Researcher: The target is Prp, a ribosomal processing cysteine protease from Bacillota, and the binder is a 71-residue minibinder.

Target sequence: MIRITVTLDENERVRELSLKGHAGYAEYGRDIVCAAVSALVETAVLGLENVAKIRIFPVKKEGYFHLVLPENEQEEKLSKASVILETTVLGLKDIARTYPAYVKFETRRKGGV

Starting binder: MKKKPKSIEELIEILEKEGYIYELAFARGLRIGSKLTIRHMEKHGIDVEPFEKAIEKLYQKLYKEVKEEKQ

Modelled complex:
């Protein structure tokens, strides 16, 4: 199972994206659910770096991905990042809805539980 | 067929014909994700060209990796 956690700031903008685990839909190297999730995440990274021009340092390991936006970034860049990450979240929610036994999606808010 | 794909759609055709199931799923996800992102960027007046170039670099890298696995 892949557990996706999105953390929103006080303005409802995506601040963090965390993915843990493997879908287990098929064996590694043939798991189309893992491939789809990975494609959306890589698309987001490309947009943040090349369009929003935000330097990011995601943590990437086997079965783990974690991305946090920098706190002191220009509002213009954060506005572009919000568009990119909102799109990513829409895609990840759709995968979780389509494959609920293999992908779980949750939203957290800063200052909340 | 040894030509580099000129689009993500061409890459998808190549991967499907050659039976690269995982890479095919990744490329289809990339196509869908990139199209949705471009639409939202255009709606917000964001220049999409740098993103399109980055997407091309990514799918060309995938193609190169697939070619190297075929040894």
């Amino acid at each position: 199972m892949i557990r996706i956690t999105v953390t929103l700031d006080e303005n409802e903008r995506v601040r963090e994206l965390s993915l843990k685990g493997h879908a287990g839909y098929a064996e590694y190297g043939r798991d189309i659910v893992c491939a789809a999730v990975s494609a959306l995440v890589e698309t987001a990274v490309l947009g943040l770096e090349n369009v929003a021009k935000i330097r990011i340092f995601p943590v990437k390991k086997e079965g783990y991905f974690h991305l946090v936006l920098p706190e002191n970034e220009q509002e213009e860049k954060l506005s572009k990042a919000s568009v990119i990450l909102e799109t990513t979240v829409l895609g990840l929610k759709d995968i979780a809805r389509t494959y609920p036994a293999y992908v779980k999606f949750e939203t957290r808010r800063k200052g909340g539980v | 067929m040894k030509k580099k794909p000129k689009s993500i759609e061409e890459l998808i055709e190549i991967l499907e014909k050659e039976g690269y199931i995982y890479e095919l799923a990744f490329a289809r996800g990339l196509r869908i994700g990139s199209k949705l992102t471009i639409r939202h960027m255009e709606k917000h007046g964001i220049d999409v060209e740098p993103f399109e170039k980055a997407i091309e670099k990514l799918y060309q890298k995938l193609y190169k990796e697939v070619k190297e696995e075929k040894q």

Where do they meet?

Modeller: On a mostly helical, largely nonpolar target surface spanning Ile32 to Val51 and Lys80 to Thr87, with a loop at Gly29 to Asp31. All structures and binding effects here are computed estimates, untested by experiment.

Researcher: Binder Ala54, in helix 3, rests against target Leu46 and Asn50. What does Ala54Ile do?

Modeller: It is predicted to weaken binding greatly. No reliable pose emerges, perhaps because a branched side chain crowds this spot.

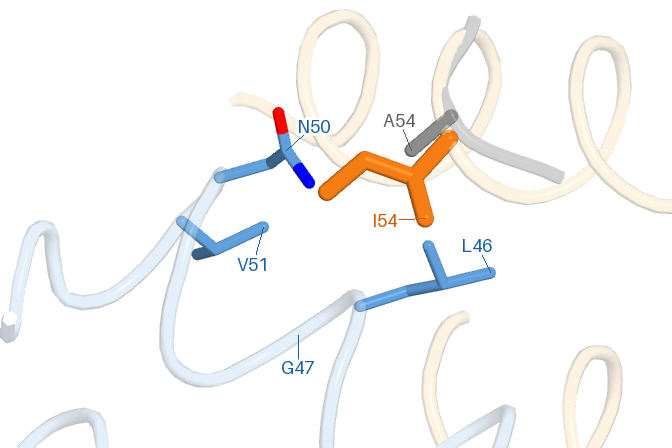
Ala54Ile overlaid on the earlier pose, with the old side chain gray, the new one orange, and target Leu46, Gly47, Asn50 and Val51 blue. Throughout, dashed lines are the polar contacts of just the one model drawn; the text follows the consensus of the predictions, so the two can differ.

Researcher: What about His40Gln, Met41Leu and Leu58Arg together? The old residues respectively hydrogen-bond to target Thr87, touch Val51 and touch Leu46.

Modeller: The modelled interaction gets much stronger, making this mutant the running best. Gln40 and Leu41 lie against the same partners, while Arg58 keeps target Leu46 and adds a salt bridge to Glu42. That charge pair plausibly helps, though this mutant alone cannot apportion credit.

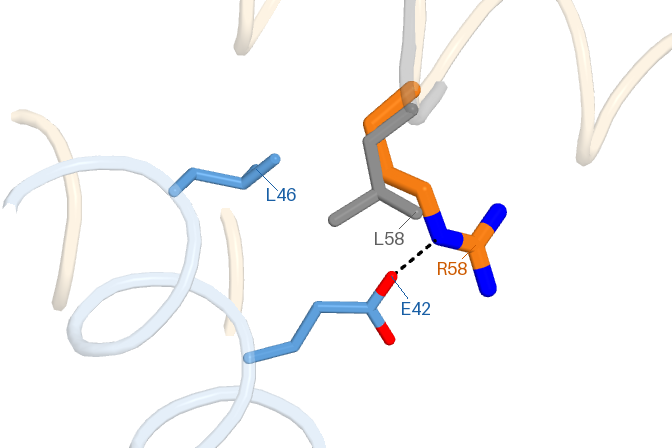
Leu58Arg with target Glu42 and Leu46.

Researcher: Binder Thr37, in helix 2, only grazes target Thr87. How does Thr37Tyr fare?

Modeller: This mutant is predicted to bind far more weakly. The tyrosine reaches target Thr43, Ile84 and Thr87 and hydrogen-bonds to Thr88, but binder Phe26 loses target Ala35. Accommodating the ring may shift the helix.

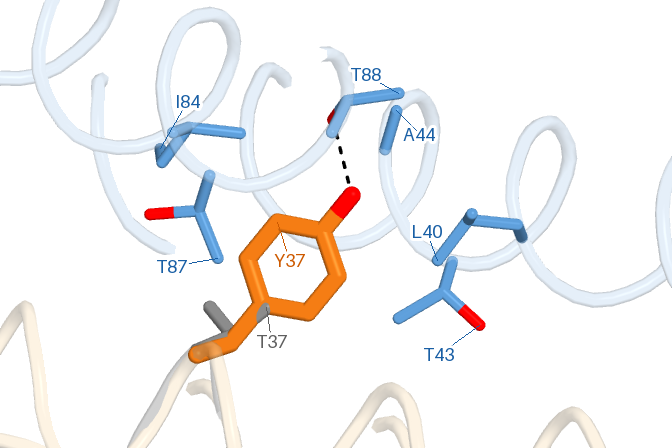
Thr37Tyr with target Thr43, Ile84, Thr87 and Thr88.

Researcher: And Leu30Lys, Gln40Lys and Leu41Phe, all in helix 2? Leu30 brushes target Ala39 and Thr43, Gln40 meets target Thr87, and Leu41 meets target Val51.

Modeller: Together they are predicted to weaken binding sharply, leaving no dependable pose. Added charge near nonpolar surface or the larger ring could be responsible.

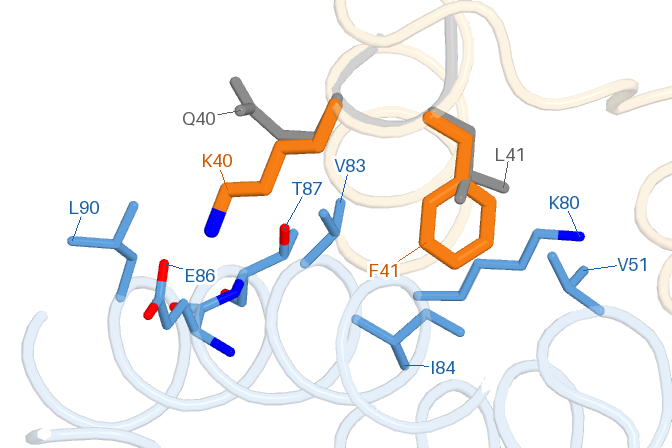
Leu41Phe and Gln40Lys overlaid on the earlier pose, near target Val51, Val83 and Thr87.

Researcher: Binder Arg58 pairs with target Glu42 and leans on Leu46. What happens with Arg58Lys?

Modeller: The modelled interaction gets weaker. Both contacts survive, including the salt bridge, so arginine's broader, flat charged group may simply fit better.

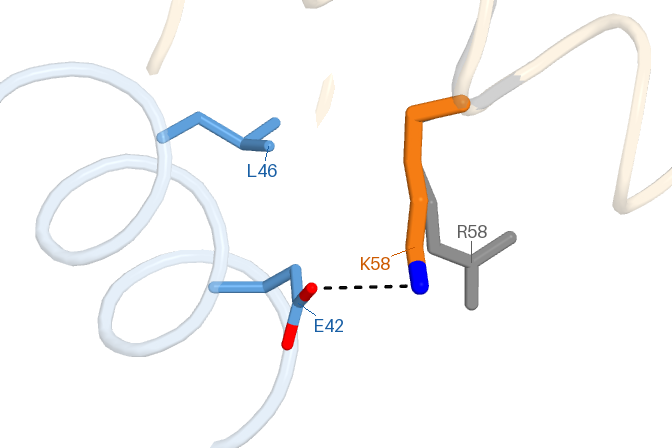
Arg58Lys with target Glu42 and Leu46.

Researcher: Binder Phe51, in helix 3, covers target Leu46, Gly47 and Val51. What about Phe51Tyr?

Modeller: It is predicted to strengthen binding and joins the running best. The ring keeps those contacts and gains a hydrogen bond to the backbone of target Thr43, the likely benefit of the added hydroxyl.

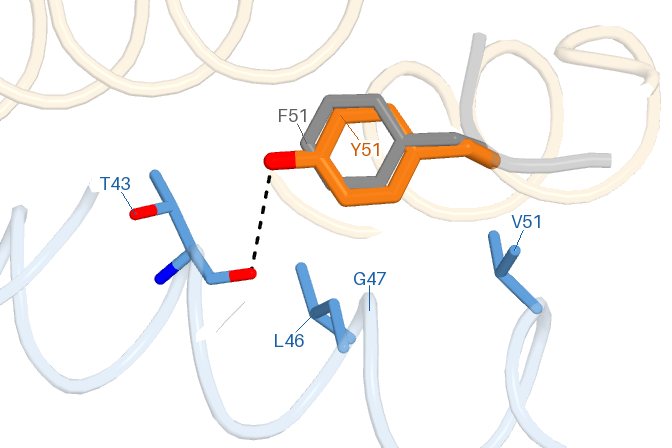
Phe51Tyr with target Thr43, Leu46, Gly47 and Val51.

Researcher: Binder Thr37 now skims target Ile84 and Thr87. What does Thr37Ala do?

Modeller: The modelled interaction gets much weaker. Alanine only grazes Thr87, a small difference that hardly explains the result. Since tyrosine also fares poorly, threonine's intermediate size may matter.

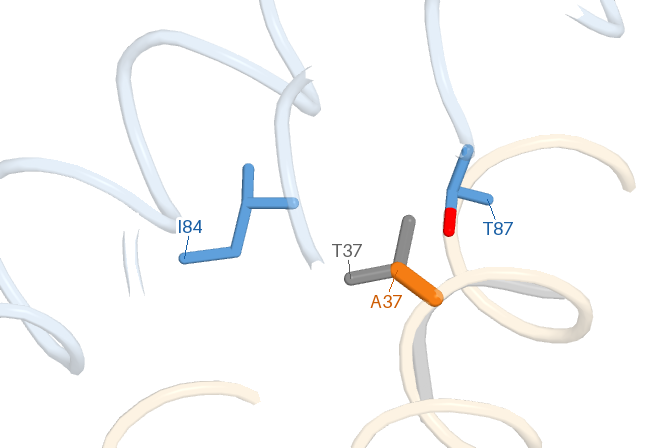
Thr37Ala with target Ile84 and Thr87.

Researcher: Consider Tyr22Leu, Leu30Asn and Arg58Tyr. Tyr22 lies on target Gly29, Asp31 and Ala35, Leu30 brushes target Ala39 and Thr43, and Arg58 holds target Glu42 and Leu46.

Modeller: This mutant is predicted to bind much more weakly, and its placement is uncertain. Losing the ring at 22 and the charge at 58 could remove two anchors, but the effects cannot be separated.

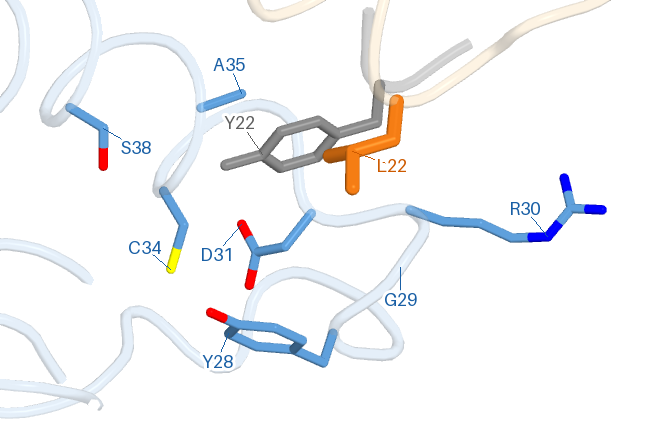
Tyr22Leu with target Gly29, Asp31 and Ala35.

Researcher: Binder Phe26, in helix 2, sits against target Ser38 and Ala39. And Phe26Gln?

Modeller: That substitution is predicted to weaken binding greatly. Glutamine makes only glancing contact with target Ala35 and Ala39. A flexible polar chain probably cannot cover these small residues as a ring does.

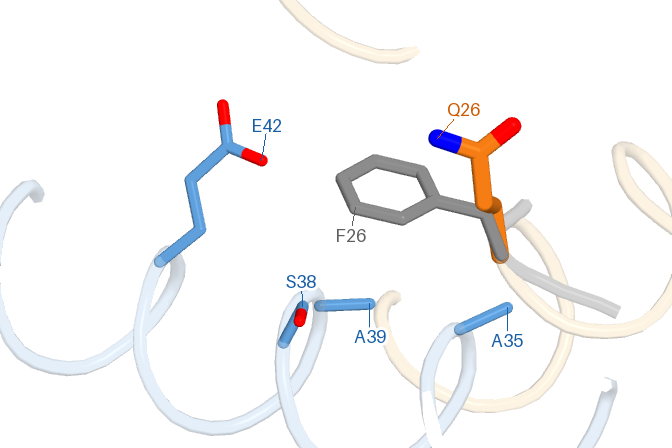
Phe26Gln with target Ala35, Ser38, Ala39 and Glu42.

Researcher: What about Arg58Leu, restoring the starting residue where arginine contacts target Glu42 and Leu46?

Modeller: The modelled interaction gets far weaker. Leucine touches both but forms no salt bridge, and binder Tyr51 loses its hydrogen bond and its contact with target Leu46. This single reversal supports a major role for Arg58 in the earlier triple substitution.

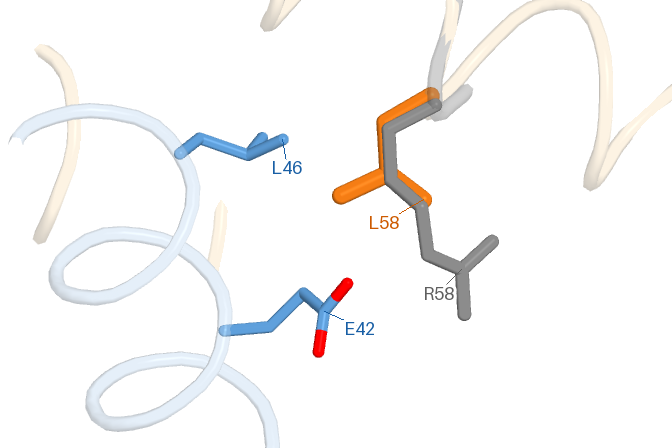
Arg58Leu with target Glu42 and Leu46.

Researcher: Binder Ala54 still faces target Leu46 and Asn50. How does Ala54Phe fare?

Modeller: The mutant is predicted to bind far more weakly. As with isoleucine, no convincing arrangement appears, suggesting little room for bulk.

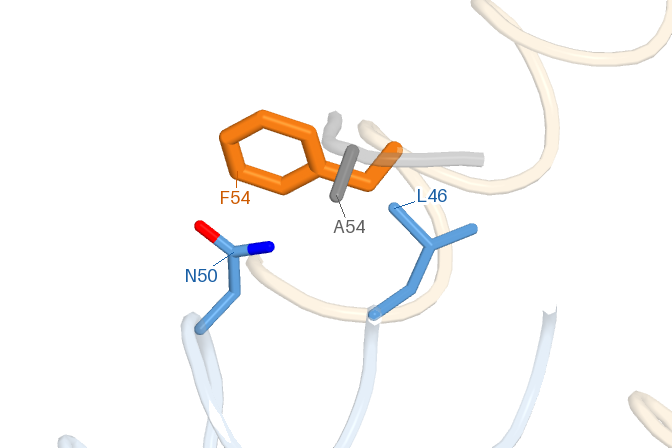
Ala54Phe with target Leu46 and Asn50.

Researcher: And Lys4Glu, Tyr51Phe and Lys67Glu? Neither lysine steadily touches the target, while Tyr51 covers target Leu46, Gly47 and Val51 and bonds to the Thr43 backbone.

Modeller: Predicted binding is about unchanged, so the running best stays. Neither glutamate makes a lasting contact, and Phe51 touches all four target residues without the hydrogen bond. Either that bond matters only modestly or the charge changes offset its loss.

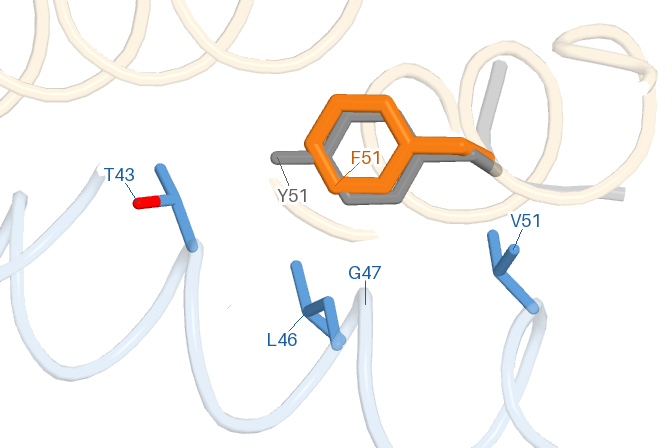
Tyr51Phe with target Thr43, Leu46, Gly47 and Val51.

Researcher: What does Arg58Asn do, given arginine's salt bridge to target Glu42 and contact with Leu46?

Modeller: It is predicted to weaken binding sharply. Asparagine still touches Leu46 and hydrogen-bonds to Glu42, but a short neutral side chain apparently cannot replace a long charged one.

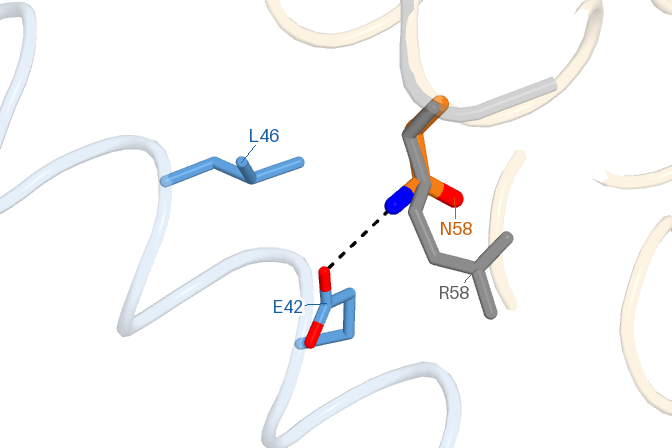
Arg58Asn with target Glu42 and Leu46.

Researcher: Binder Gly29, in helix 2, scarcely reaches target Ala39 and Leu40. What about Gly29Thr?

Modeller: This mutant is predicted to bind much more tightly and becomes the running best. Threonine nestles against target Ala36, Ala39 and Leu40, while binder Tyr22 gains target Cys34 and binder Phe26 gains target Glu42. It probably fills a nonpolar hollow that glycine leaves empty.

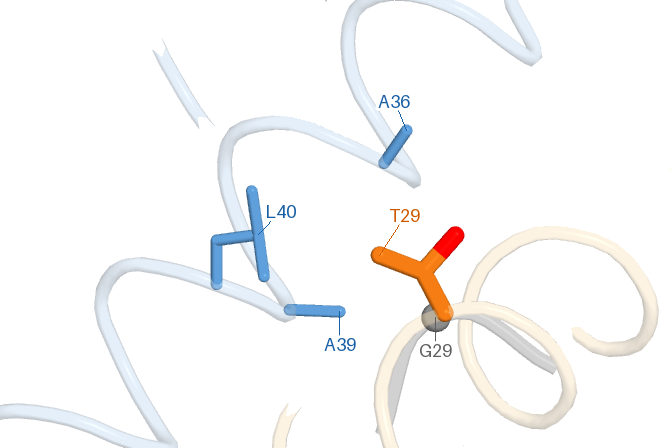
Gly29Thr with target Ala36, Ala39 and Leu40.

Researcher: Consider Ile21Val, Thr29Ser and Ala54Ile. Ile21 grazes target Arg30 and Ile32, Thr29 has those three contacts, and Ala54 meets target Leu46 and Asn50.

Modeller: The modelled interaction gets much weaker. Val21 grazes only target Ile32. Ser29 hydrogen-bonds to the target's Ala36 backbone but loses Ala39 and Leu40. Ile54 keeps alanine's partners, while binder Tyr51 loses its hydrogen bond. Ala54Ile is unfavorable alone, so serine's missing methyl need not explain the drop.

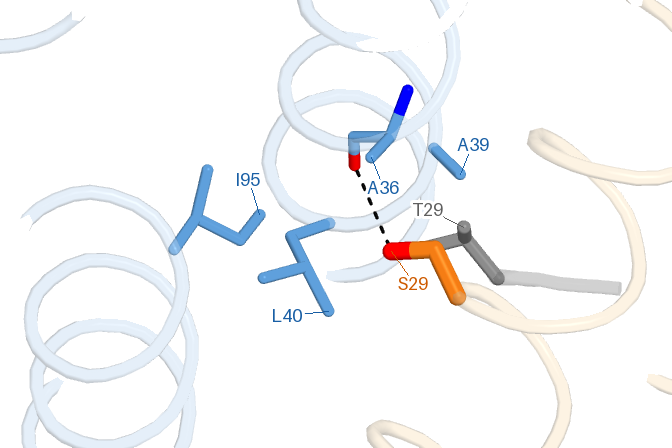
Thr29Ser with target Ala36, Ala39 and Leu40.

Researcher: Binder Ala25, in helix 2, touches target Ile32. What does Ala25Leu do?

Modeller: It is predicted to weaken binding. Leucine gains no partner beyond Ile32. Its branched shape may fit awkwardly, though the contacts show no clear cause.

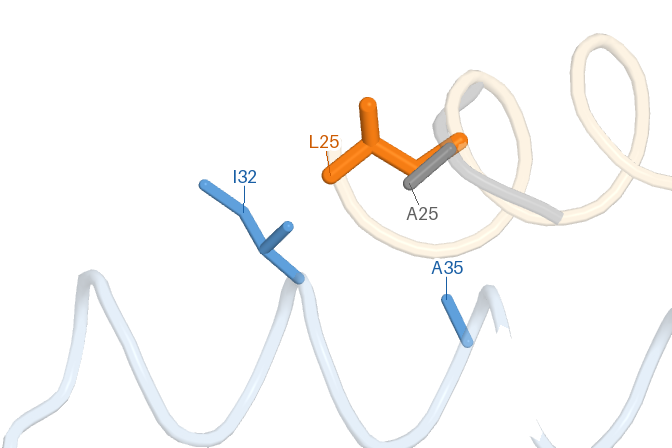
Ala25Leu with target Ile32 and Ala35.

Researcher: And Ala25Met, Ser34Thr and Leu36Val? Ala25 meets target Ile32, while the other two lightly brush target Thr43 and Thr87, respectively.

Modeller: The modelled interaction stays about the same, and none is carried forward. Met25 spreads over target Ile32, Ala35 and Ala36, Thr34 still skims target Thr43, and Val36 settles against target Thr87. Flexible methionine may fit better than leucine, or its companions may mask a cost.

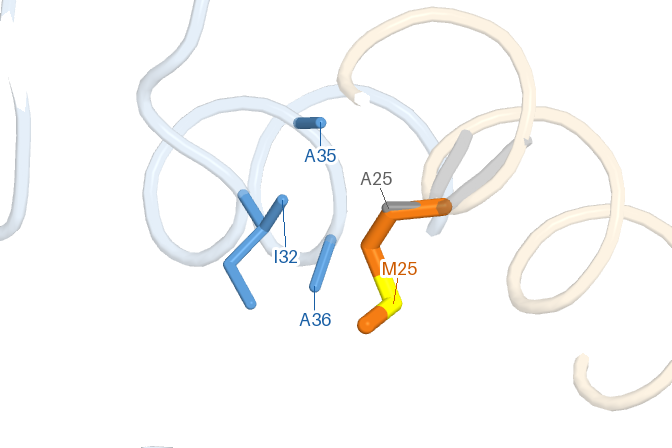
Ala25Met with target Ile32, Ala35 and Ala36.

Researcher: Binder Tyr22, in helix 2, lies across target Gly29, Asp31, Cys34 and Ala35. How does Tyr22Asp fare?

Modeller: The mutant is predicted to bind far more weakly. Aspartate hydrogen-bonds to the backbone of target Gly29, Arg30 and Asp31 but gives up Cys34 and Ala35. Those bonds probably cannot repay the lost ring packing and the cost of stripping water from a charge.

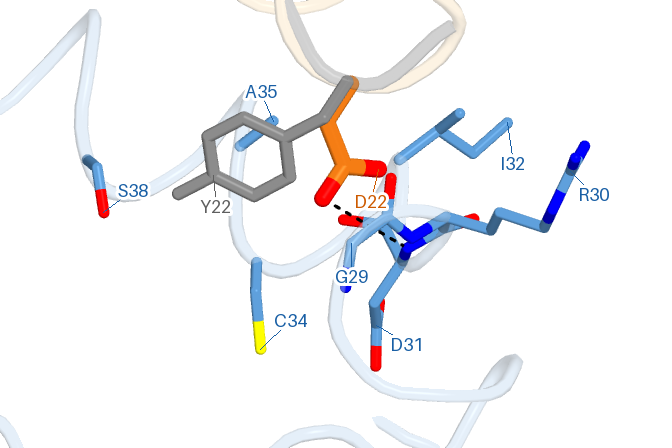
Tyr22Asp with target Gly29, Arg30, Asp31, Cys34 and Ala35.

Researcher: Which design is best overall?

Modeller: The one carrying Gly29Thr, His40Gln, Met41Leu, Phe51Tyr and Leu58Arg. It has a confidently modelled interface and is predicted to bind much more tightly than the start.

Its sequence: MKKKPKSIEELIEILEKEGYIYELAFARTLRIGSKLTIRQLEKHGIDVEPYEKAIEKRYQKLYKEVKEEKQ

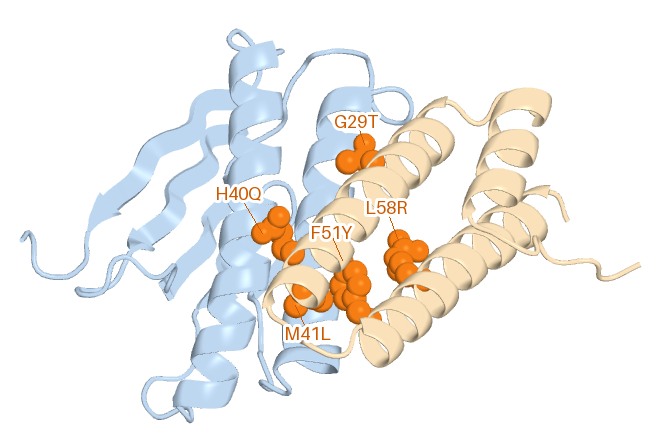
The whole final complex, with the target pale blue, the binder pale orange, and side chains that differ from the start as orange spheres.

Researcher: What does this target want from a binder?

Modeller: On binder helix 2, the predictions favor aromatic rings at 22 and 26, covering the target's loop and adjoining helix, threonine at 29 against target Ala36, Ala39 and Leu40, and threonine at 37. Binder Gln40 and Leu41 meet target Thr87 and Val51, though their individual value is unresolved. On helix 3, they favor arginine at 58 to pair with target Glu42, a small alanine at 54, and a ring at 51, with a tentative preference for tyrosine.

They disfavor bulk at 54, leucine at 25, tyrosine or alanine at 37, neutral residues at 58, and trading the rings at 22 and 26 for smaller polar side chains, even where that adds hydrogen bonds.